Shaping a nanobody against a HigA family antidote protein

The surface covered by the modelled nanobody consists of two mostly helical stretches of the target, with a short loop in the second. It mixes aliphatic and aromatic side chains with polar and acidic ones. The target is an addiction module antidote protein of the HigA family, from Pseudomonadota.

Target sequence: MATVAHHPGEVLAQQLEAVGVSPTELARQLDVPANRITQIVKGKRGITGDSALRLAHWFGNEPHFWMDLQARYDLNLAEAESGQAIRALPTGPSARRHKTNKHVQGA

Starting nanobody sequence: EVQLVESGGGLVQAGGSLRLSCAASGSTSIALTRRWYRQAPGKQRELVASIFLSGFAYYVDSVKGRFTISRDNAENTLYLQMNSLKPEDTAVYYCWDFRPGGSREEYWGQGTQVTVSS

Modelled complex:
């Protein structure tokens, strides 16, 4: 059974509660509109590269931390929504799929 | 003034385990983010793992599944449990704190040597 997908905003919300800073105040300090941070926290907005850089600067962590959370969430959500249907699709051809008789006279 | 002191390093055979500790003193605040870095001979210092105040952790690929970072906020102590050690893990390990104060404030420990023999 796949693990429950956690939106990166859940992690951000937990960090902000631990330090006693509101999402709106964080947005002000990051010089972004308040709704960018509040929507991330509510799970309504993903973390982009720009957001990852600003968050990493503020928290003193690596931007890849935020991008990895987002990538894991995206894949888990897609798997839950479409995984079975996707596994039914064909895979790529082998390297030896060249036709050797393309001049064969058909009936 | 924040002071970070690492301990728990030493010599261990490949496949063995070590637990590193990093005690922080001299601060009334709690670090937002704490990290372990390492520096192998002749190499640049590299990130190993980081952990948020809430306990959520991040690991570089080379240590995932073998190393566990944790923190005890009441004791102001950071840990790194290192299992299945490899000779490639040989390095000086440093702890690192980020504690905000109007600008980015970083604090480093002096390091502890970990040597993994083959």
């Amino acid at each position: 059974m796949a693990t429950v997908a956690h939106h990166p905003g859940e992690v951000l919300a937990q960090q902000l509660e631990a330090v006693g800073v509101s999402p709106t105040e964080l947005a002000r300090q990051l010089d972004v509109p308040a709704n960018r941070i509040t929507q991330i926290v509510k799970g309504k907005r993903g973390i982009t590269g720009d957001s990852a850089l600003r968050l990493a600067h503020w928290f003193g962590n690596e931007p890849h931390f935020w991008m990895d959370l987002q990538a894991r969430y995206d894949l888990n959500l897609a798997e839950a929504e479409s995984g079975q249907a996707i596994r039914a699709l064909p895979t790529g051809p082998s390297a030896r799929r060249h036709k050797t008789n393309k001049h064969v006279q058909g009936a | 003034e924040v002071q970070l002191v690492e301990s728990g390093g030493g010599l261990v055979q490949a496949g063995g385990s070590l637990r590193l500790s990093c005690a922080a003193s001299g601060s009334t605040s709690i670090a937002l983010t704490r990290r372990w870095y390492r520096q192998a001979p002749g190499k640049q210092r590299e990130l190993v793992a980081s952990i948020f105040l809430s306990g959520f952790a991040y690991y570089v690929d080379s240590v995932k599944g073998r190393f566990t970072i944790s923190r005890d906020n009441a004791e102001n102590t950071l840990y790194l449990q290192m299992n299945s050690l490899k000779p490639e893990d040989t390095a000086v390990y440093y702890c690192w704190d980020f504690r905000p104060g109007g600008s980015r404030e970083e604090y480093w420990g002096q390091g502890t040597q970990v040597t993994v023999s083959s």

All structures and outcomes here were computed, with none measured at the bench. Residues are numbered sequentially along each chain, without an antibody numbering scheme. Every change was made in the nanobody, whose binding loops are CDR1, CDR2 and CDR3.

Round 1 changed L to P at position 32 in CDR1, and F to W at 56 and Y to F at 58 in CDR2. The starting design had no reliable placement on the target, so the old residues had no known partners. The variant underperformed the start in silico. Its placement was also uncertain, though proline may have constrained CDR1.

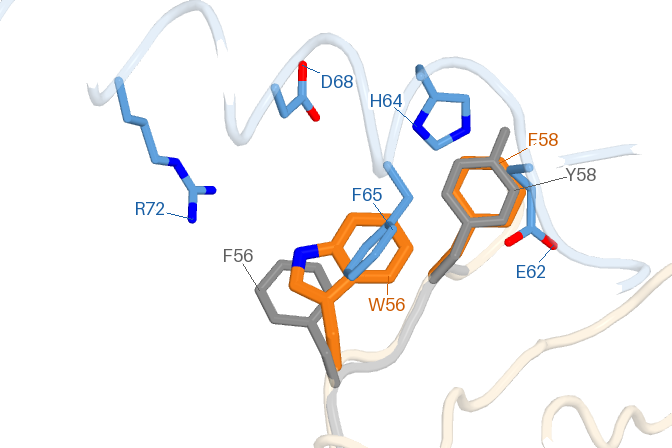
F to W at 56 and Y to F at 58 near target E62, H64 and F65, with the old nanobody laid onto the new pose, old side chains gray, new ones orange and target residues blue. Throughout, dashed lines are the polar contacts of just the one model drawn; a bond that most other predictions lack is treated as absent in the text.

Round 2 changed only Y to K at position 58, trading an aromatic ring for a flexible positive charge. This underperformed in silico, and no dependable contacts emerged to explain why.

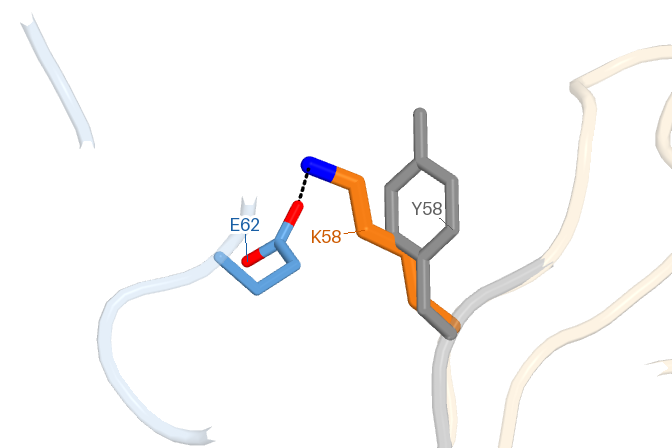
Y to K at 58 near target E62, with the old nanobody laid onto the new pose.

Round 3 paired T to K at position 33 in CDR1 with R to I at 104 in CDR3, moving a positive charge between loops. The pair underperformed the start in silico and left the binding mode unresolved.

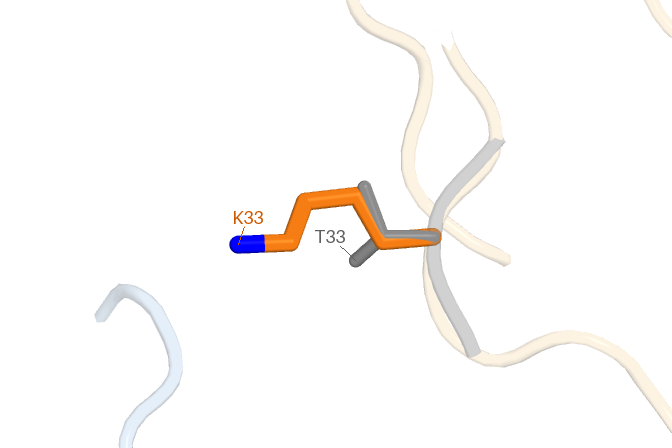
T to K at 33, with the old nanobody laid onto the new pose and no target residue near enough to draw.

Round 4 tried T to N at position 33, keeping a small polar residue but removing its branch beside the backbone. In silico, asparagine underperformed threonine, again without a trustworthy pose.

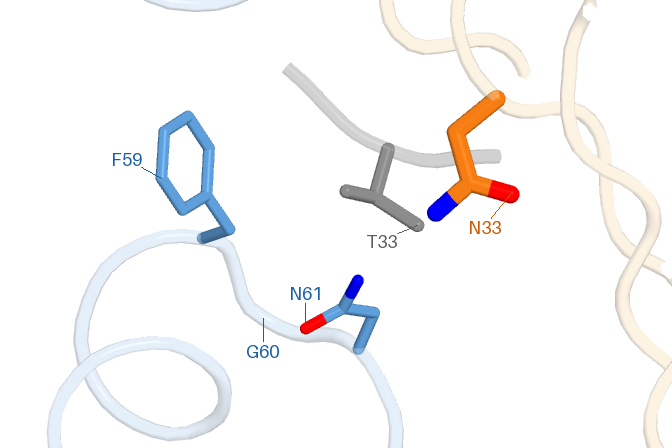
T to N at 33 near target F59, G60 and N61.

Round 5 changed R to Y at position 35 in CDR1, replacing a positive charge with a neutral ring. The design underperformed in silico. The charge may have mattered, but the model was too uncertain to show it.

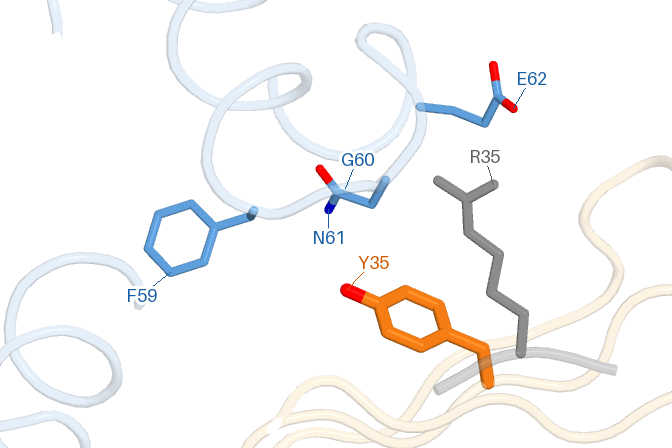
R to Y at 35 near target F59, G60, N61 and E62.

Round 6 combined L to F at position 32 with Y to V at 58, adding a ring to CDR1 and removing one from CDR2. The combination underperformed in silico and found no settled position.

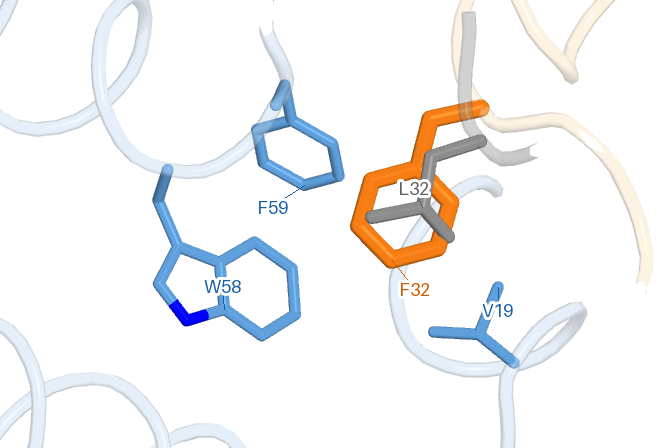
L to F at 32 near target V19, W58 and F59.

Round 7 changed L to R at position 32, R to L at 35 and F to M at 52 in CDR2. Shifting the charge along CDR1 while making position 52 more flexible underperformed in silico, with contacts still undefined.

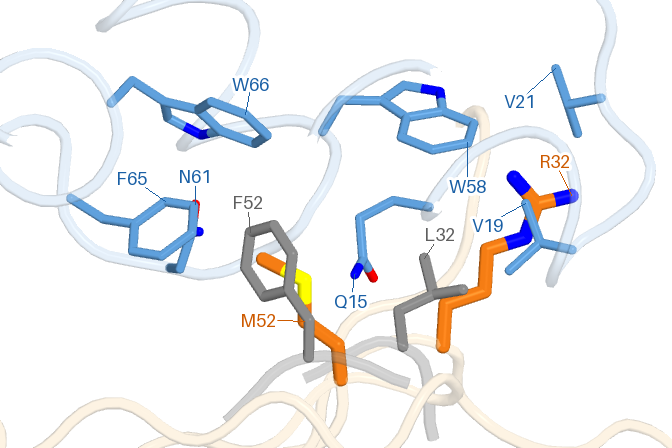
F to M at 52 and L to R at 32 near target Q15, V19, W58 and F65.

Round 8 brought L to Y at position 32, T to L at 33 and F to L at 52, enlarging the CDR1 side chains and shrinking the one in CDR2. These underperformed the start in silico, and the doubtful pose offered no reason.

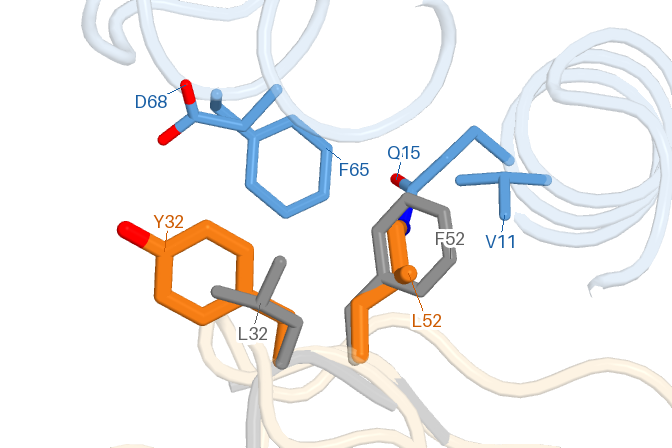
F to L at 52 and L to Y at 32 near target V11, Q15 and F65, with the old nanobody laid onto the new pose.

Round 9 changed R to F at position 35, F to N at 52 and F to Y at 56, making CDR1 more hydrophobic and CDR2 more polar. This set underperformed in silico without docking convincingly, so the start remained the best design so far.

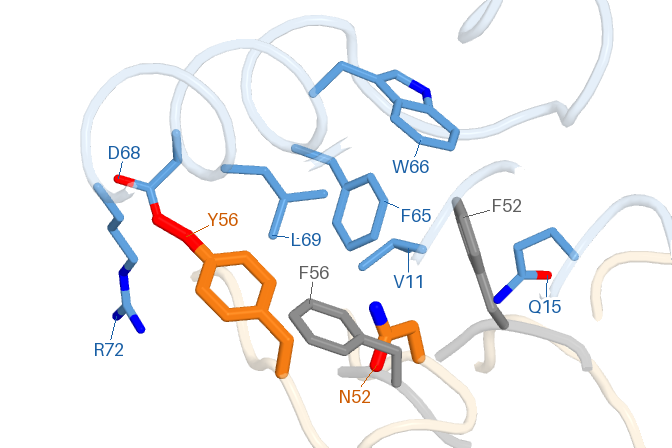
F to N at 52 and F to Y at 56 near target V11, Q15, F65 and W66.

Round 10 changed S to A at position 54 in CDR2, removing a hydroxyl from a residue with no established partner. The variant outperformed the start in silico and was carried forward. The nanobody now had a credible pose, with the A54 backbone hydrogen bonded to target Q15. Serine has the same backbone, so alanine probably helped indirectly, perhaps by favoring a loop shape that presented this bond.

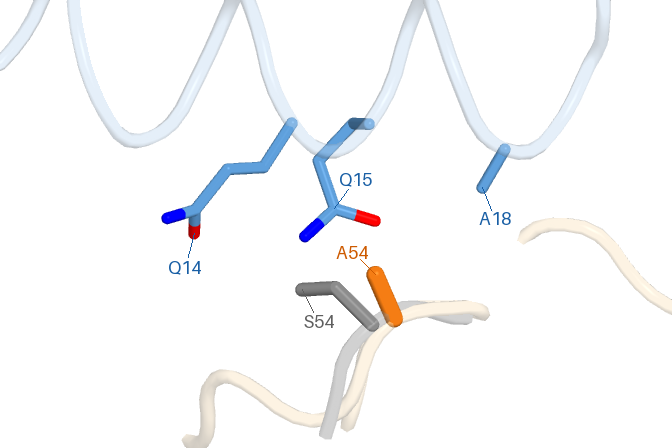
S to A at 54 near target Q14, Q15 and A18.

Round 11 changed A to M at position 57 and Y to H at 58, both in CDR2. A57 had only grazed target F65, while Y58 had rested against target H64 and F65. The pair underperformed the best design so far in silico, and the pose became unreliable again. Loss of the broad tyrosine ring was a plausible cause, though the longer methionine could also have contributed.

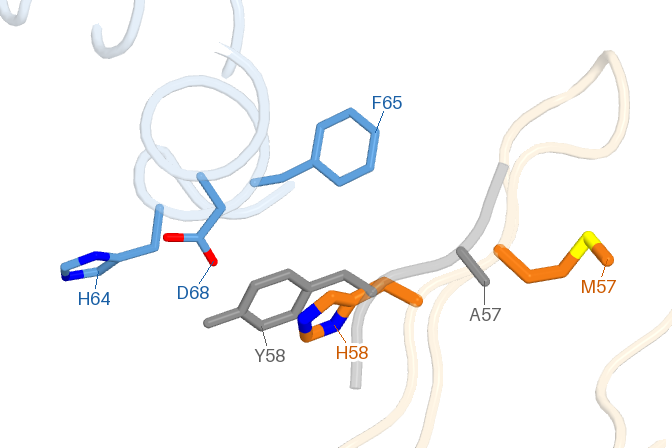
Y to H at 58 and A to M at 57 near target H64, F65 and D68.

Round 12 changed F to L at position 98 in CDR3, where the ring had lain against target F59 and G60. Leucine underperformed in silico, and the model no longer placed the nanobody with confidence. Glycine leaves the backbone exposed, and a flat ring probably covered that spot better than a branched chain.

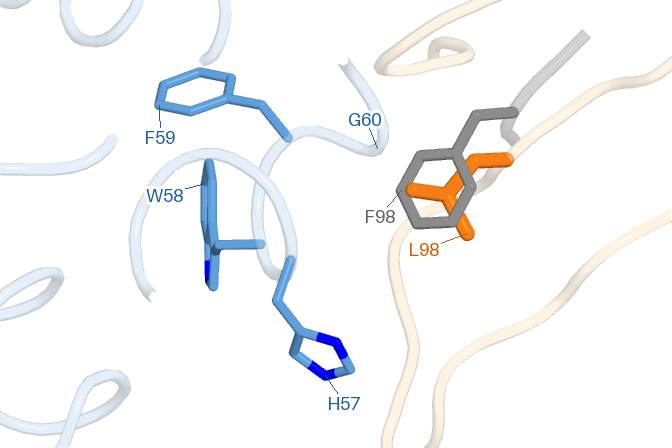
F to L at 98 near target H57, W58, F59 and G60.

Round 13 changed F to L at position 52, F to Y at 56 and R to Y at 99 in CDR3. F52 had nestled among target Q15, F59, N61, F65 and W66, F56 had touched target V11, Q14 and F65, and R99 had lacked a consistent partner. The trio outperformed the best design so far in silico by a wide margin, and all were kept.

L52 and Y56 retained their predecessors' partners, Y56 added a hydrogen bond to target Q14, and Y99 made no lasting contact. Leucine may have fitted the aromatic cluster more comfortably, but no single change could be credited. Both CDR2 changes had appeared in earlier variants that underperformed, suggesting that the surrounding sequence mattered.

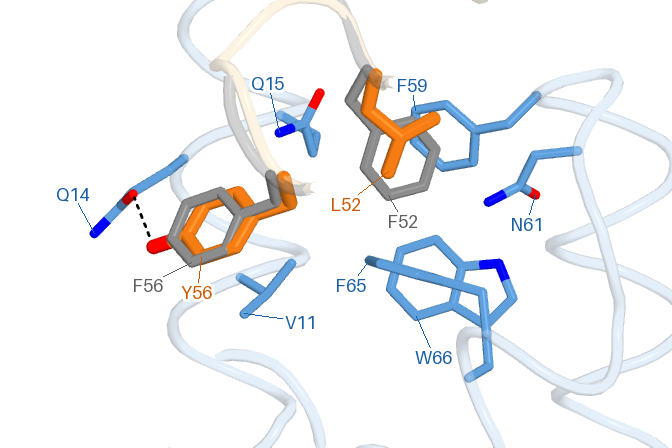
F to L at 52 and F to Y at 56 near target V11, Q14, Q15, F59, F65 and W66.

Round 14 changed A to K at position 57, where alanine had brushed target F65. The result underperformed in silico. Lysine made no more of that contact, and nanobody L52 lost its packing against target W66. The long side chain may have disturbed CDR2 while gaining nothing itself.

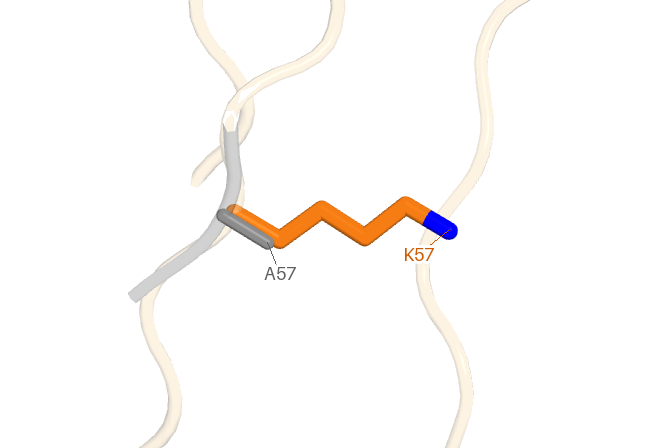
A to K at 57, with no target residue near enough to draw.

Round 15 changed I to N at position 30 in CDR1 and Y to F at 56. I30 had made no persistent contact, whereas Y56 had packed against target V11, Q14 and F65 and hydrogen bonded to Q14. In silico this pair outperformed the best design so far and replaced it. F56 gave up the hydrogen bond but added packing against target Q15, while N30 stayed uninvolved. The bond was thus apparently dispensable, although the gain could have come from closer ring packing or from removing a hydrophobic group at 30.

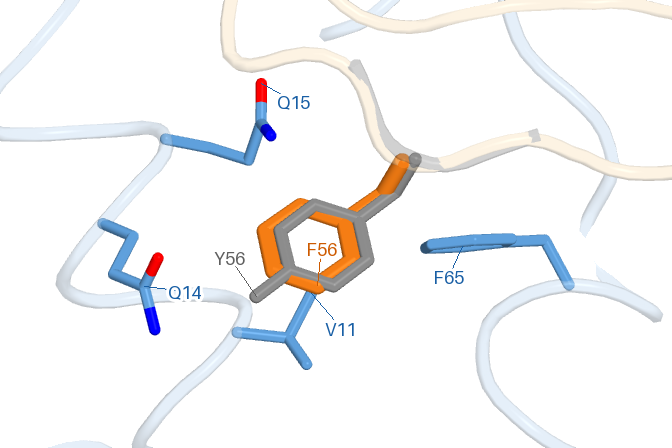
Y to F at 56 near target V11, Q14, Q15 and F65.

Round 16 changed R to Q at position 35, F to Y at 56 and A to M at 57. R35 had formed a salt bridge with target E62 and a hydrogen bond to the target's G60 backbone. F56 had covered target V11, Q14, Q15 and F65, and A57 had skimmed F65. The variant underperformed in silico.

Q35 only just reached target G60 and N61, Y56 traded Q15 packing for the Q14 bond, and M57 remained marginal. Nanobody T33 lost contact with target G60, and nanobody S50 lost its bond to target E62. Meanwhile, the nanobody's G55 backbone gained a bond to target Q15, and its W96 met target G60. Weakening the polar network around E62 was the likeliest cost, though it was not tested alone.

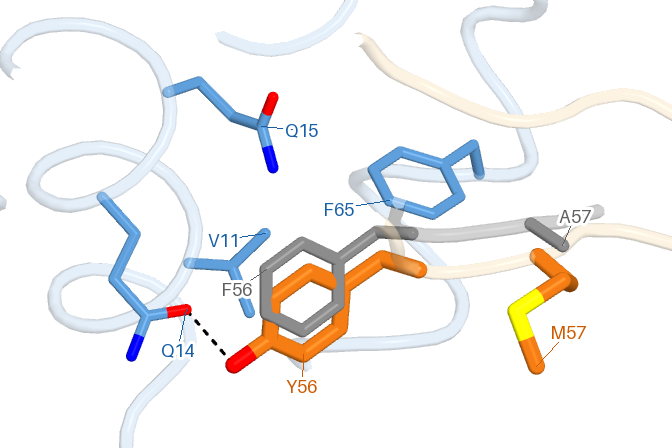
F to Y at 56 and A to M at 57 near target V11, Q14, Q15 and F65.

Round 17 changed S to Y at position 50 in CDR2, Y to H at 58 and F to G at 98. S50 had hydrogen bonded to target E62, Y58 had leaned on target E62, H64 and F65, and F98 had covered target F59 and G60. This design underperformed heavily in silico.

Y50 pressed against target N61 and E62 without the bond, H58 scarcely reached E62, and G98 had no stable contact. Target E62 also lost its salt bridge to nanobody R35 and its packing with framework L47, and nanobody T33 parted from target N61. Crowding the glutamate while stripping away aromatic packing probably compounded the damage.

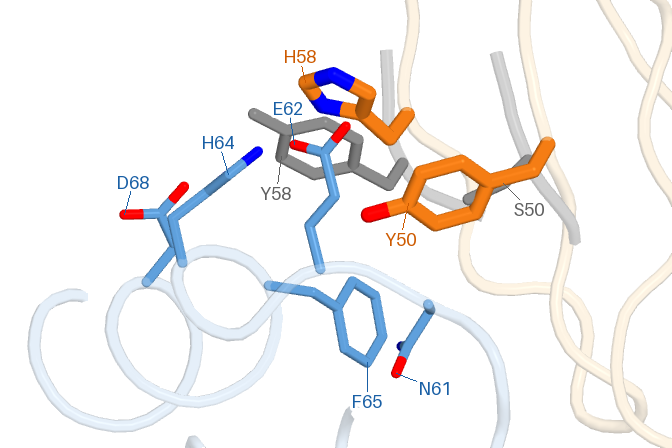
Y to H at 58 and S to Y at 50 near target N61, E62, H64 and F65.

Round 18 changed A to S at position 54, where alanine had packed against target Q15 and bonded to it through the backbone. Serine underperformed in silico. It kept both interactions and added another hydrogen bond to Q15, but nanobody L52 lost contact with target F59. Satisfying the hydroxyl may have nudged the loop away from its preferred packing, which would agree with round 10.

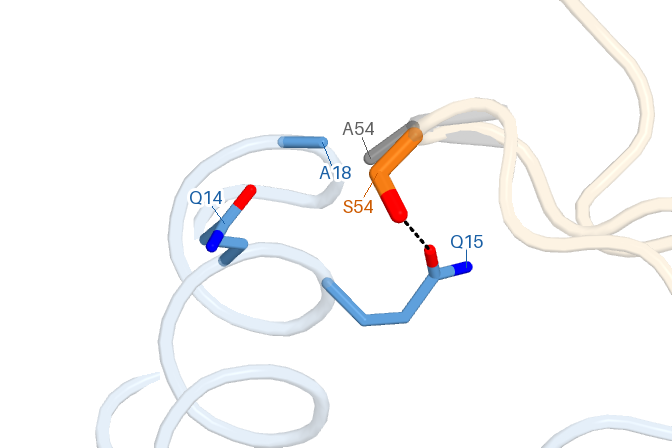
A to S at 54 near target Q14, Q15 and A18.

The best design overall came from round 15. It carried I to N at 30, F to L at 52, S to A at 54 and R to Y at 99, with position 56 back at its original phenylalanine. It far outperformed the start in silico and had a confidently predicted interface.

Final nanobody sequence: EVQLVESGGGLVQAGGSLRLSCAASGSTSNALTRRWYRQAPGKQRELVASILLAGFAYYVDSVKGRFTISRDNAENTLYLQMNSLKPEDTAVYYCWDFYPGGSREEYWGQGTQVTVSS

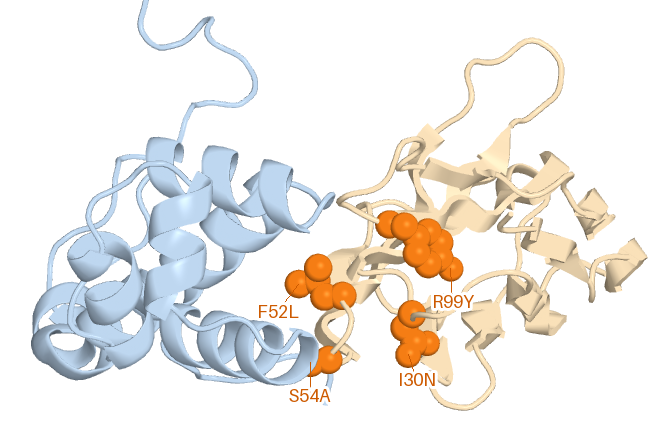
The whole final complex, with the target pale blue, the nanobody pale orange and side chains that differ from the start as orange spheres.

Against this target, the predictions favored a largely hydrophobic CDR2. That meant leucine at 52 among target F59, F65 and W66, alanine at 54 beside target Q15, and aromatic rings at 56 and 58 against target F65. The backbones at 53 and 54 bonded to Q15, while nanobody L53 and L32 covered target V19. Phenylalanine at 98 was preferred over target F59 and G60.

Around the target's loop, the models favored specific polar partners: threonine at 33 bonding to the F59 backbone, arginine at 35 reaching the G60 backbone and E62, and a small serine at 50 also bonding to E62. The predictions argued against long side chains at 57 and against combinations that removed the charge at 35, enlarged 50 or took the tyrosine from 58. They also disfavored serine at 54, whose extra hydrogen bond came with lost packing nearby.